The target is a lysozyme inhibitor LprI family protein from Nostocales.

Target sequence: MNVCTQLSYQNADQKLNQVYQQLLPKLEKSRRQKLIFAQQAWIKFRDTSCEFEKSRYEQGSIVATVYLTCLEKTTKQRTQQLQEYLKPDP

Starting minibinder sequence: MSERERRLREIGEDLLEVIEDGARRDPQNRVLFESMAALLREWRDEEEIDPEELREVLRNFAGFSEFERESLSEEAREILEEVERRLRELE

The predicted pose of the binder on its target:
């Protein structure tokens, strides 16, 4: 397993959680509930999507690297989506 | 407090215990579990509780825990199954 790839994913995950936690208290209760449920669904999507991506490979260190890179990429994309909600409405 | 409300509050406390167990055992999803627990604590503290809100939290958590079954203890999984059964009986 590549230690640098693992740390990169962990950093992306920490950033996502920071943005998510910033957003939650800004929302009215009903919207906050919807975001929490959307986040749960997104985590399931992330995990199954990255399992799909790694399924191209059978064994070896490449499998772990592909999986972690997929997790990092998907997590950064979700962070950008949540950051859009922190911006004032147009 | 009515018997129905008392039973709903008991179910909610059991679900909260399960979600808190998930937060302790699954660091990757701890923030999600904690935000779900916070929802239940707010629900619990309402003067008039909404059973549909409890059902929504349960539905979302149960779907997630089915995907991530190994993140819960066996005891917590048994409590979750009982929560699901008891809530169905009230509706």
């Amino acid at each position: 397993m590549n230690v640098c790839t693992q740390l990169s994913y962990q950093n992306a995950d920490q950033k996502l959680n920071q943005v998510y936690q910033q957003l939650l208290p800004k929302l009215e209760k009903s919207r906050r509930q919807k975001l929490i449920f959307a986040q749960q669904a997104w985590i399931k999507f992330r995990d199954t999507s990255c399992e799909f991506e790694k399924s191209r490979y059978e064994q070896g260190s490449i499998v772990a690297t592909v999986y972690l890179t997929c997790l990092e990429k998907t997590t950064k994309q979700r962070t950008q989506q949540l950051q859009e909600y922190l911006k004032p409405d147009p | 407090m009515s018997e129905r409300e008392r039973r709903l509050r008991e179910i909610g406390e059991d679900l909260l215990e399960v979600i808190e167990d998930g937060a302790r055992r699954d660091p990757q999803n701890r923030v999600l579990f904690e935000s779900m627990a916070a929802l239940l604590r707010e629900w619990r503290d309402e003067e008039e509780i909404d059973p549909e809100e409890l059902r929504e939290v349960l539905r979302n958590f149960a779907g997630f825990s089915e995907f991530e079954r190994e993140s819960l203890s066996e005891e917590a999984r048994e409590i979750l199954e009982e929560v699901e059964r008891r809530l169905r009986e009230l509706e």

All structures and binding outcomes here are computed predictions, not laboratory measurements.

With the starting binder as the template, what do Q28E and W43F do to binding?

Prediction: The pair is predicted to boost binding greatly, and this design becomes the template. In the binder's helix 2, E28 keeps the hydrogen bond that glutamine makes to target Y9, and its negative charge adds a salt bridge to target R46. Further along that helix, F43 grazes target K29 and Q33, whereas tryptophan has no lasting contact. The salt bridge is a plausible source of the gain, but neither edit is tested alone.

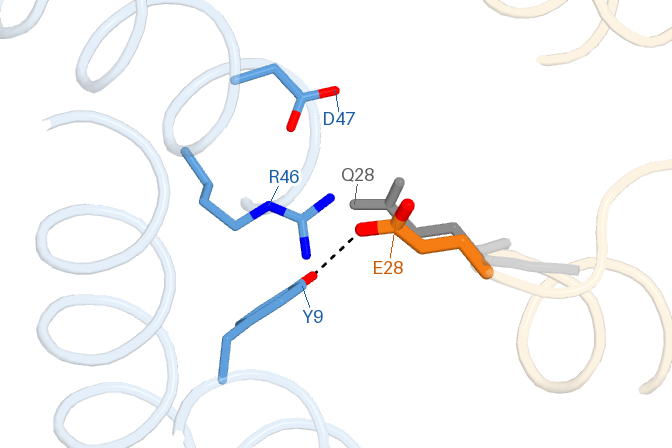
Q28E is shown near target Y9, R46 and D47, with the old side chain gray, the new one orange and target residues blue. Dashes in these pictures mark polar contacts in a single prediction; the text follows the consensus of the predictions, so the two can differ.

How does the template respond to L32Y, S35W and E42W, all in helix 2?

Prediction: The design ranks far lower and has no reliable bound structure. In the template, L32 lies against target Q39 and Q40, S35 hydrogen-bonds to target Y20 beside I36, and E42 pairs with target R32. Large aromatic rings probably crowd this face of the helix, while also removing the serine hydroxyl and the glutamate charge.

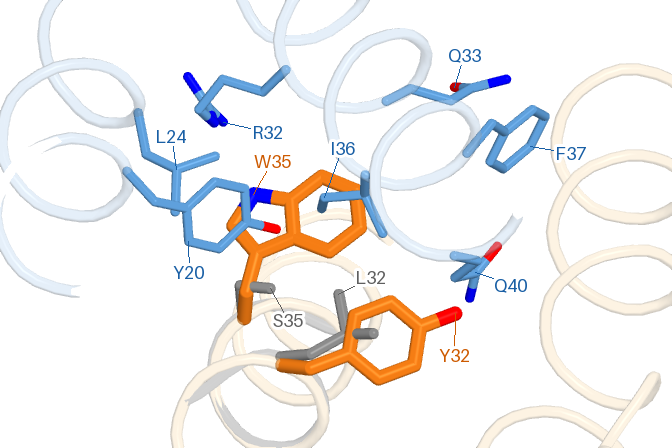
S35W and L32Y are overlaid on the template's pose near target Y20, I36, F37 and Q40.

What follows from combining N29R, N60H and F67H?

Prediction: These edits are expected to enhance affinity, and all pass into the template. In helix 2, N29 only skims target I43, whereas R29 forms a salt bridge with target D47, despite lying near the positive target R46. In helix 3, H60 rests on target F37 as asparagine does, and its hydrogen bond to target Q40 now involves the backbone. In helix 4, H67 gives up phenylalanine's contact with target K44. The new charge pair may outweigh that loss, though the credit belongs to the set.

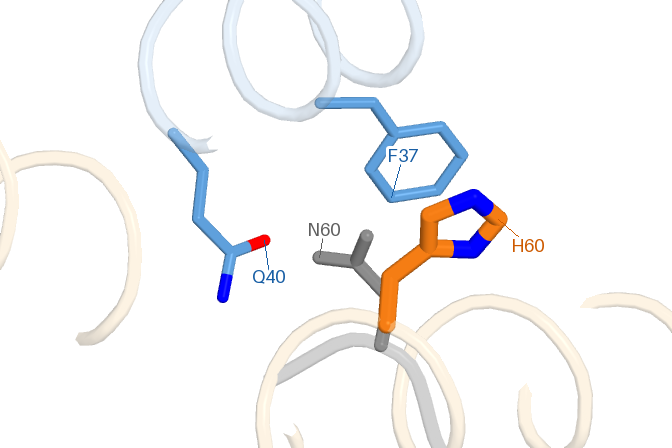
N60H is shown beside target F37 and Q40.

What happens when neighboring helix 2 residues receive V31T and L32V?

Prediction: Modelled binding diminishes sharply. Binder T31 meets the same target residues as valine, N17, Y20 and Q21, but puts a hydroxyl in place of a methyl group. The shorter V32 retains target Q40 and I43 and loses Q39, while binder M36 comes against target Q40. Burying a polar group and shortening a hydrophobic one could each be costly.

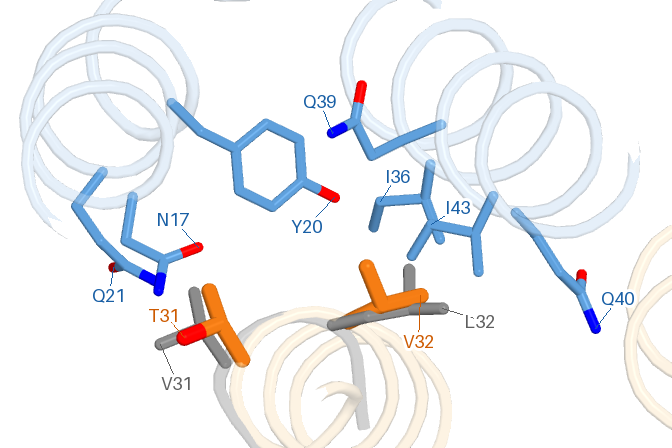
L32V and V31T appear with target N17, Y20, Q21, Q39, Q40 and I43.

Where does a design with E28R and V31Q rank?

Prediction: It ranks lower than the template. Binder R28 loses glutamate's hydrogen bond and packing with target Y9 and its salt bridge with target R46, and only brushes target Y67 and L71. Repulsion from R46 may turn it away. Binder Q31 gains a hydrogen bond to target Q21 but leaves target Y20. That bond and new packing of binder R29 against target I43 apparently fail to compensate.

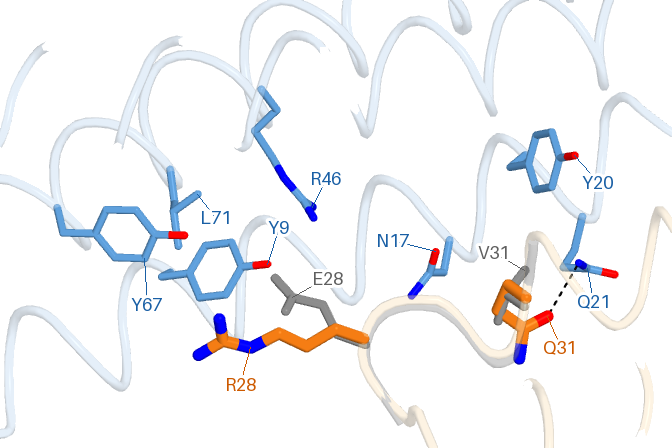
V31Q and E28R are drawn among target Y9, Y20, Q21, R46, Y67 and L71.

How do L32S and E68L affect affinity?

Prediction: They are expected to reduce it. Binder L32 spans target Q39, Q40 and I43, while the small, polar serine scarcely reaches I43. In helix 4, L68 drops a marginal contact with target K44. Binder F61 and F64 gain packing around target Q40, but hydrogen bonds from binder S35, E53 and H60 disappear, suggesting that the interface shifts beyond the edited sites.

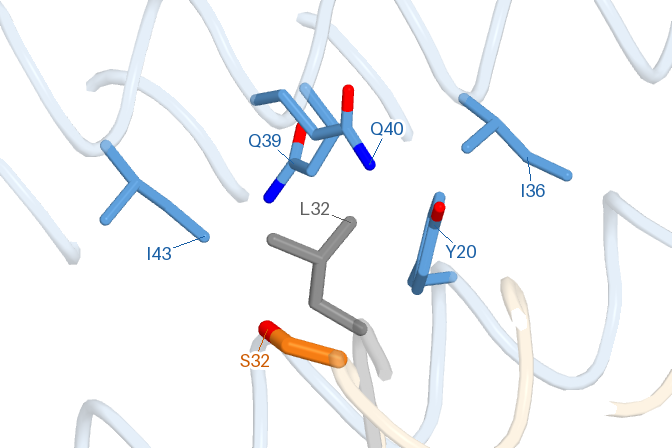
L32S is shown with target Y20, I36, Q39, Q40 and I43.

What is the effect of R29Y together with E53I and E56M in helix 3?

Prediction: The combination is predicted to diminish binding greatly. Binder Y29 lies on target I43 and hydrogen-bonds to target D47, but cannot form arginine's salt bridge. Binder I53 sits against target Q33 and F37 without glutamate's hydrogen bond to Q33. Binder M56 engages target F37 more fully and adds a backbone hydrogen bond with target Q40. Elsewhere, binder E68 pairs with target K44, while helix 2 loses packing on target K29 and Q39. The added contacts seem to be worth less than those lost.

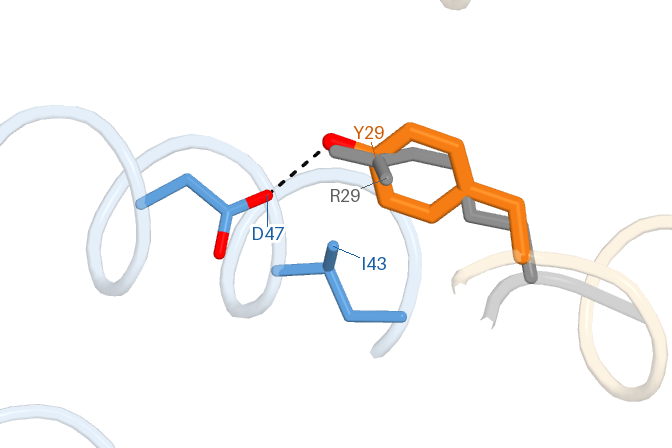
R29Y appears beside target I43 and D47.

What if R29Y is paired with V31I instead?

Prediction: This design ranks far lower than the template. Binder Y29 again exchanges the salt bridge to target D47 for a hydrogen bond and packing. Binder I31 keeps target Y20 but moves from N17 and Q21 toward L16, Q39 and I43. Although binder E53, H60 and F64 gain contacts, E28 loses its hydrogen bond to target Y9. The larger residue at 31 may displace the helix, but R29Y, shared with the previous design, could also be responsible.

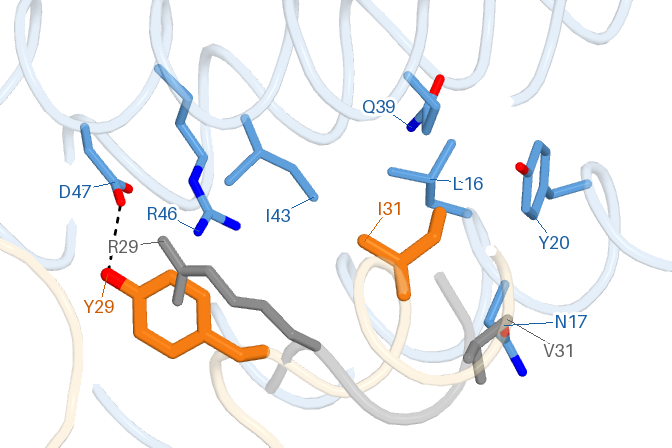
V31I and R29Y are shown near target L16, N17, Y20, Q39, I43 and D47.

How does the binder fare with L32A, E53A and V57L?

Prediction: Expected affinity is much reduced. Binder A32 has only glancing contact with target Y20, Q40 and I43, and A53 lets go of target Q33. In helix 3, L57 covers target Q33 and F37 just as valine does. Binder R29 and M36 pick up packing, but H60 loses its backbone hydrogen bond with target Q40. The truncations to alanine look the likelier causes, consistent with the other designs that shorten L32.

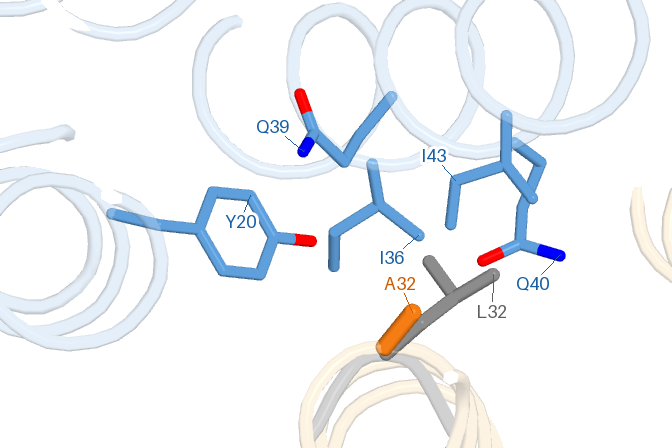
L32A is drawn with target Y20, I36, Q39, Q40 and I43.

What comes of E42Y in helix 2 and S65R in the loop after helix 3?

Prediction: The design ranks much lower, and its placement on the target is uncertain. Tyrosine cannot reproduce the template's salt bridge from E42 to target R32. Binder S65 lies against target K44, so arginine there would bring like charges together. Either change could spoil the electrostatic match.

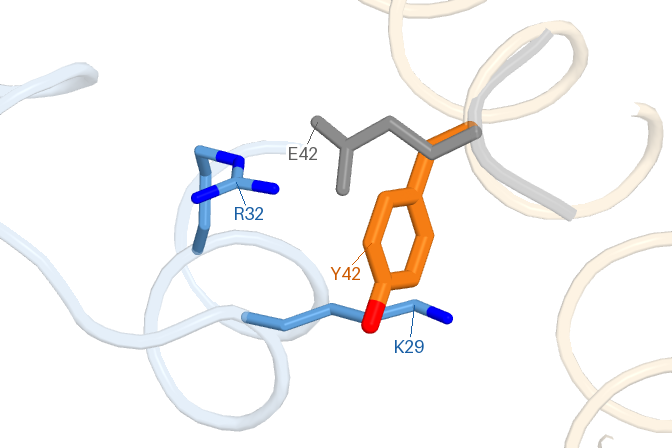
E42Y is overlaid on the template's pose beside target K29 and R32.

What do S35G and E53D do to binding?

Prediction: They are predicted to diminish it severely, leaving no dependable model of the complex. Glycine removes the binder hydroxyl that bonds to target Y20, and its flexibility may weaken helix 2. Aspartate preserves the charge at binder position 53 but may be too short to reach target Q33.

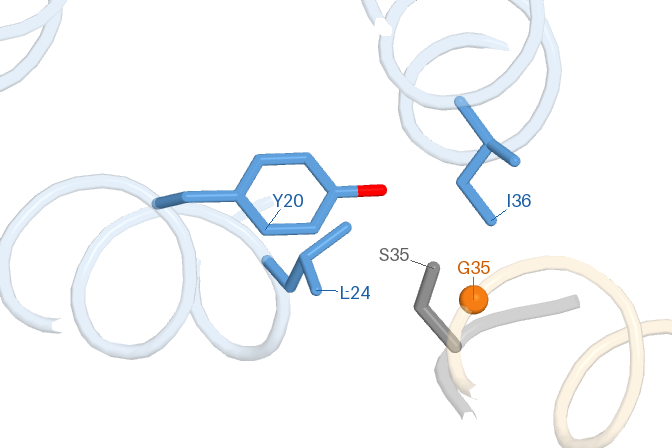
S35G is placed on the template's pose near target Y20, L24 and I36.

What happens when E28R and R29E swap adjacent charges on the binder?

Prediction: A large reduction in affinity is expected, and no clear binding orientation emerges. The template sets E28 against target R46 and R29 against target D47. In that arrangement, the swap would make both pairs repulsive. Net charge is unchanged, so the placement of the charges appears to be what matters.

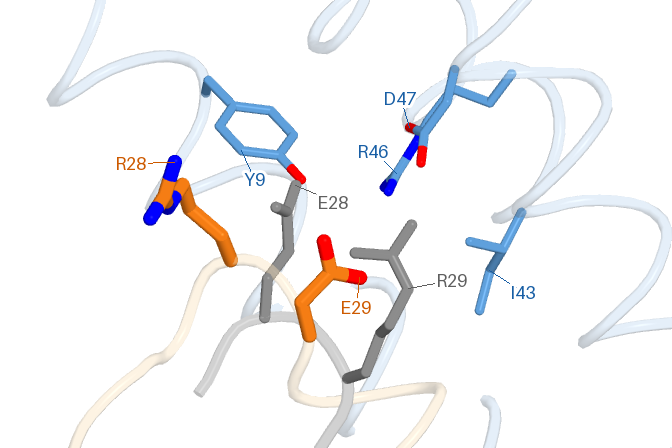
E28R and R29E appear with target Y9, I43, R46 and D47.

Where do E53L, F61K and G63V put the design?

Prediction: It ranks far lower, without a trustworthy bound position. In the template, helix 3 presents F61 to target I36 and F37, a hydrophobic patch that should suit lysine poorly. Binder G63 makes a backbone hydrogen bond with target K44, perhaps using a loop shape that valine resists. Binder L53 also lacks a side-chain group to hydrogen-bond with target Q33. Their separate costs are unknown.

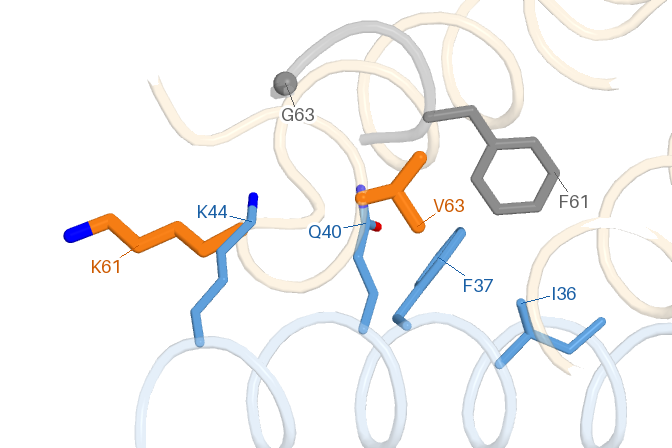
F61K and G63V are overlaid on the template's pose with target I36, F37, Q40 and K44.

How does binding respond to S35W with E42Y?

Prediction: Modelled binding is greatly diminished, and the binder cannot be placed with confidence. Tryptophan probably overfills the space that binder S35 occupies against target Y20 and I36, while tyrosine removes the charge facing target R32. Every design with S35W also replaces E42, so the tryptophan's own cost remains an inference.

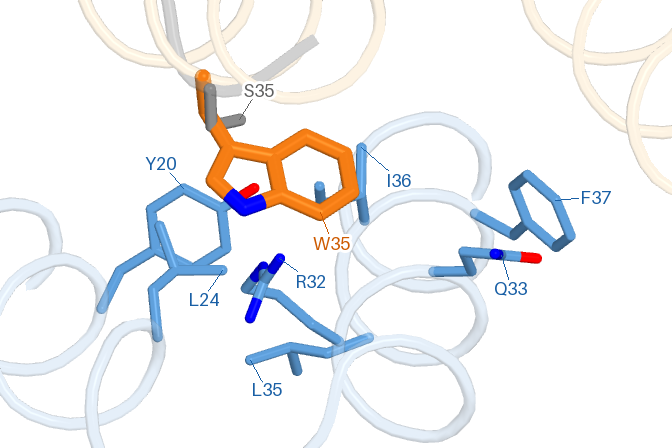
S35W is set on the template's pose among target Y20, L24, R32, Q33 and I36.

What results from L39M, E53S and S65K?

Prediction: These edits are expected to reduce affinity steeply, and the bound geometry is unresolved. In the template's helix 2, L39 nestles against target K29, Q33 and I36, where flexible methionine may fit less well. Binder S53 may fall short of target Q33, and K65, like arginine earlier, would put a positive charge beside target K44.

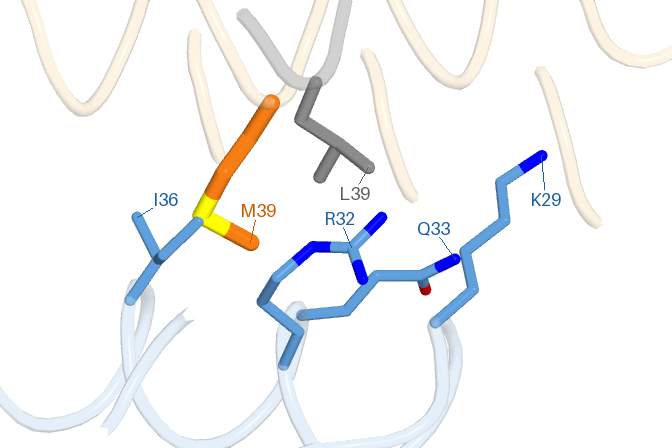
L39M is overlaid on the template's pose near target K29, R32, Q33 and I36.

How does a design with V57L and G63D compare with the template?

Prediction: It ranks about the same, so the template stays. Binder L57 preserves the packing on target Q33 and F37. Binder D63 keeps the backbone hydrogen bond with target K44 and adds a salt bridge to it, while binder E53 loses contact with target Q33. The gain and loss may cancel, or each may matter little.

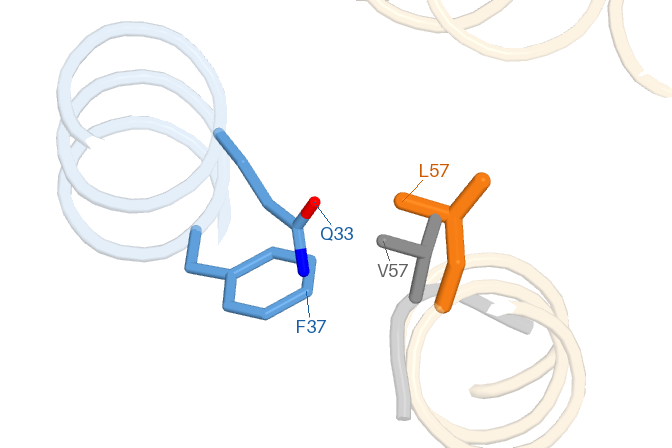
V57L is shown beside target Q33 and F37.

The best design overall carries Q28E, N29R, W43F, N60H and F67H. It ranks far higher than the start and has a confidently predicted interface.

Final sequence: MSERERRLREIGEDLLEVIEDGARRDPERRVLFESMAALLREFRDEEEIDPEELREVLRHFAGFSEHERESLSEEAREILEEVERRLRELE

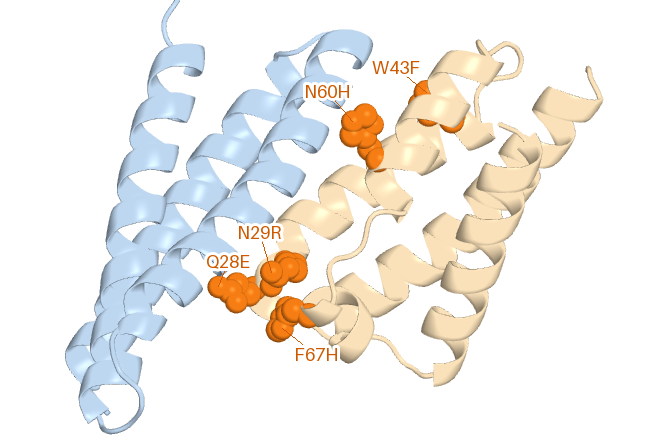
The whole final complex shows the target in pale blue and the binder in pale orange, with side chains that differ from the start as orange spheres.

For this target, the predictions favor a binder whose helix 2 has a closely fitted center flanked by complementary charges, though the grouped edits leave individual contributions uncertain. At one end, acidic E28 meets target Y9 and R46, and basic R29 meets target D47. At the other, acidic E42 and the loop residue E46 meet target R32 and K29. Between them, the favored side chains are a compact hydrophobic V31 against target Y20, a full-length L32 against target Q39, Q40 and I43, a small hydrogen-bonding S35 at target Y20, and an aliphatic L39 against target I36.

Helix 3 supports this with V57, H60 and F61 around target F37, and with E53 at target Q33. Leucine at binder position 57 and aspartate at 63 are tolerated together. The predictions disfavor designs that reverse the binder's charges at 28 and 29, put tyrosine at 29, enlarge or add polarity to V31, shorten L32, place glycine at 35 or aromatics at 35 and 42, put lysine at 61, or set a positive residue at 65 beside target K44.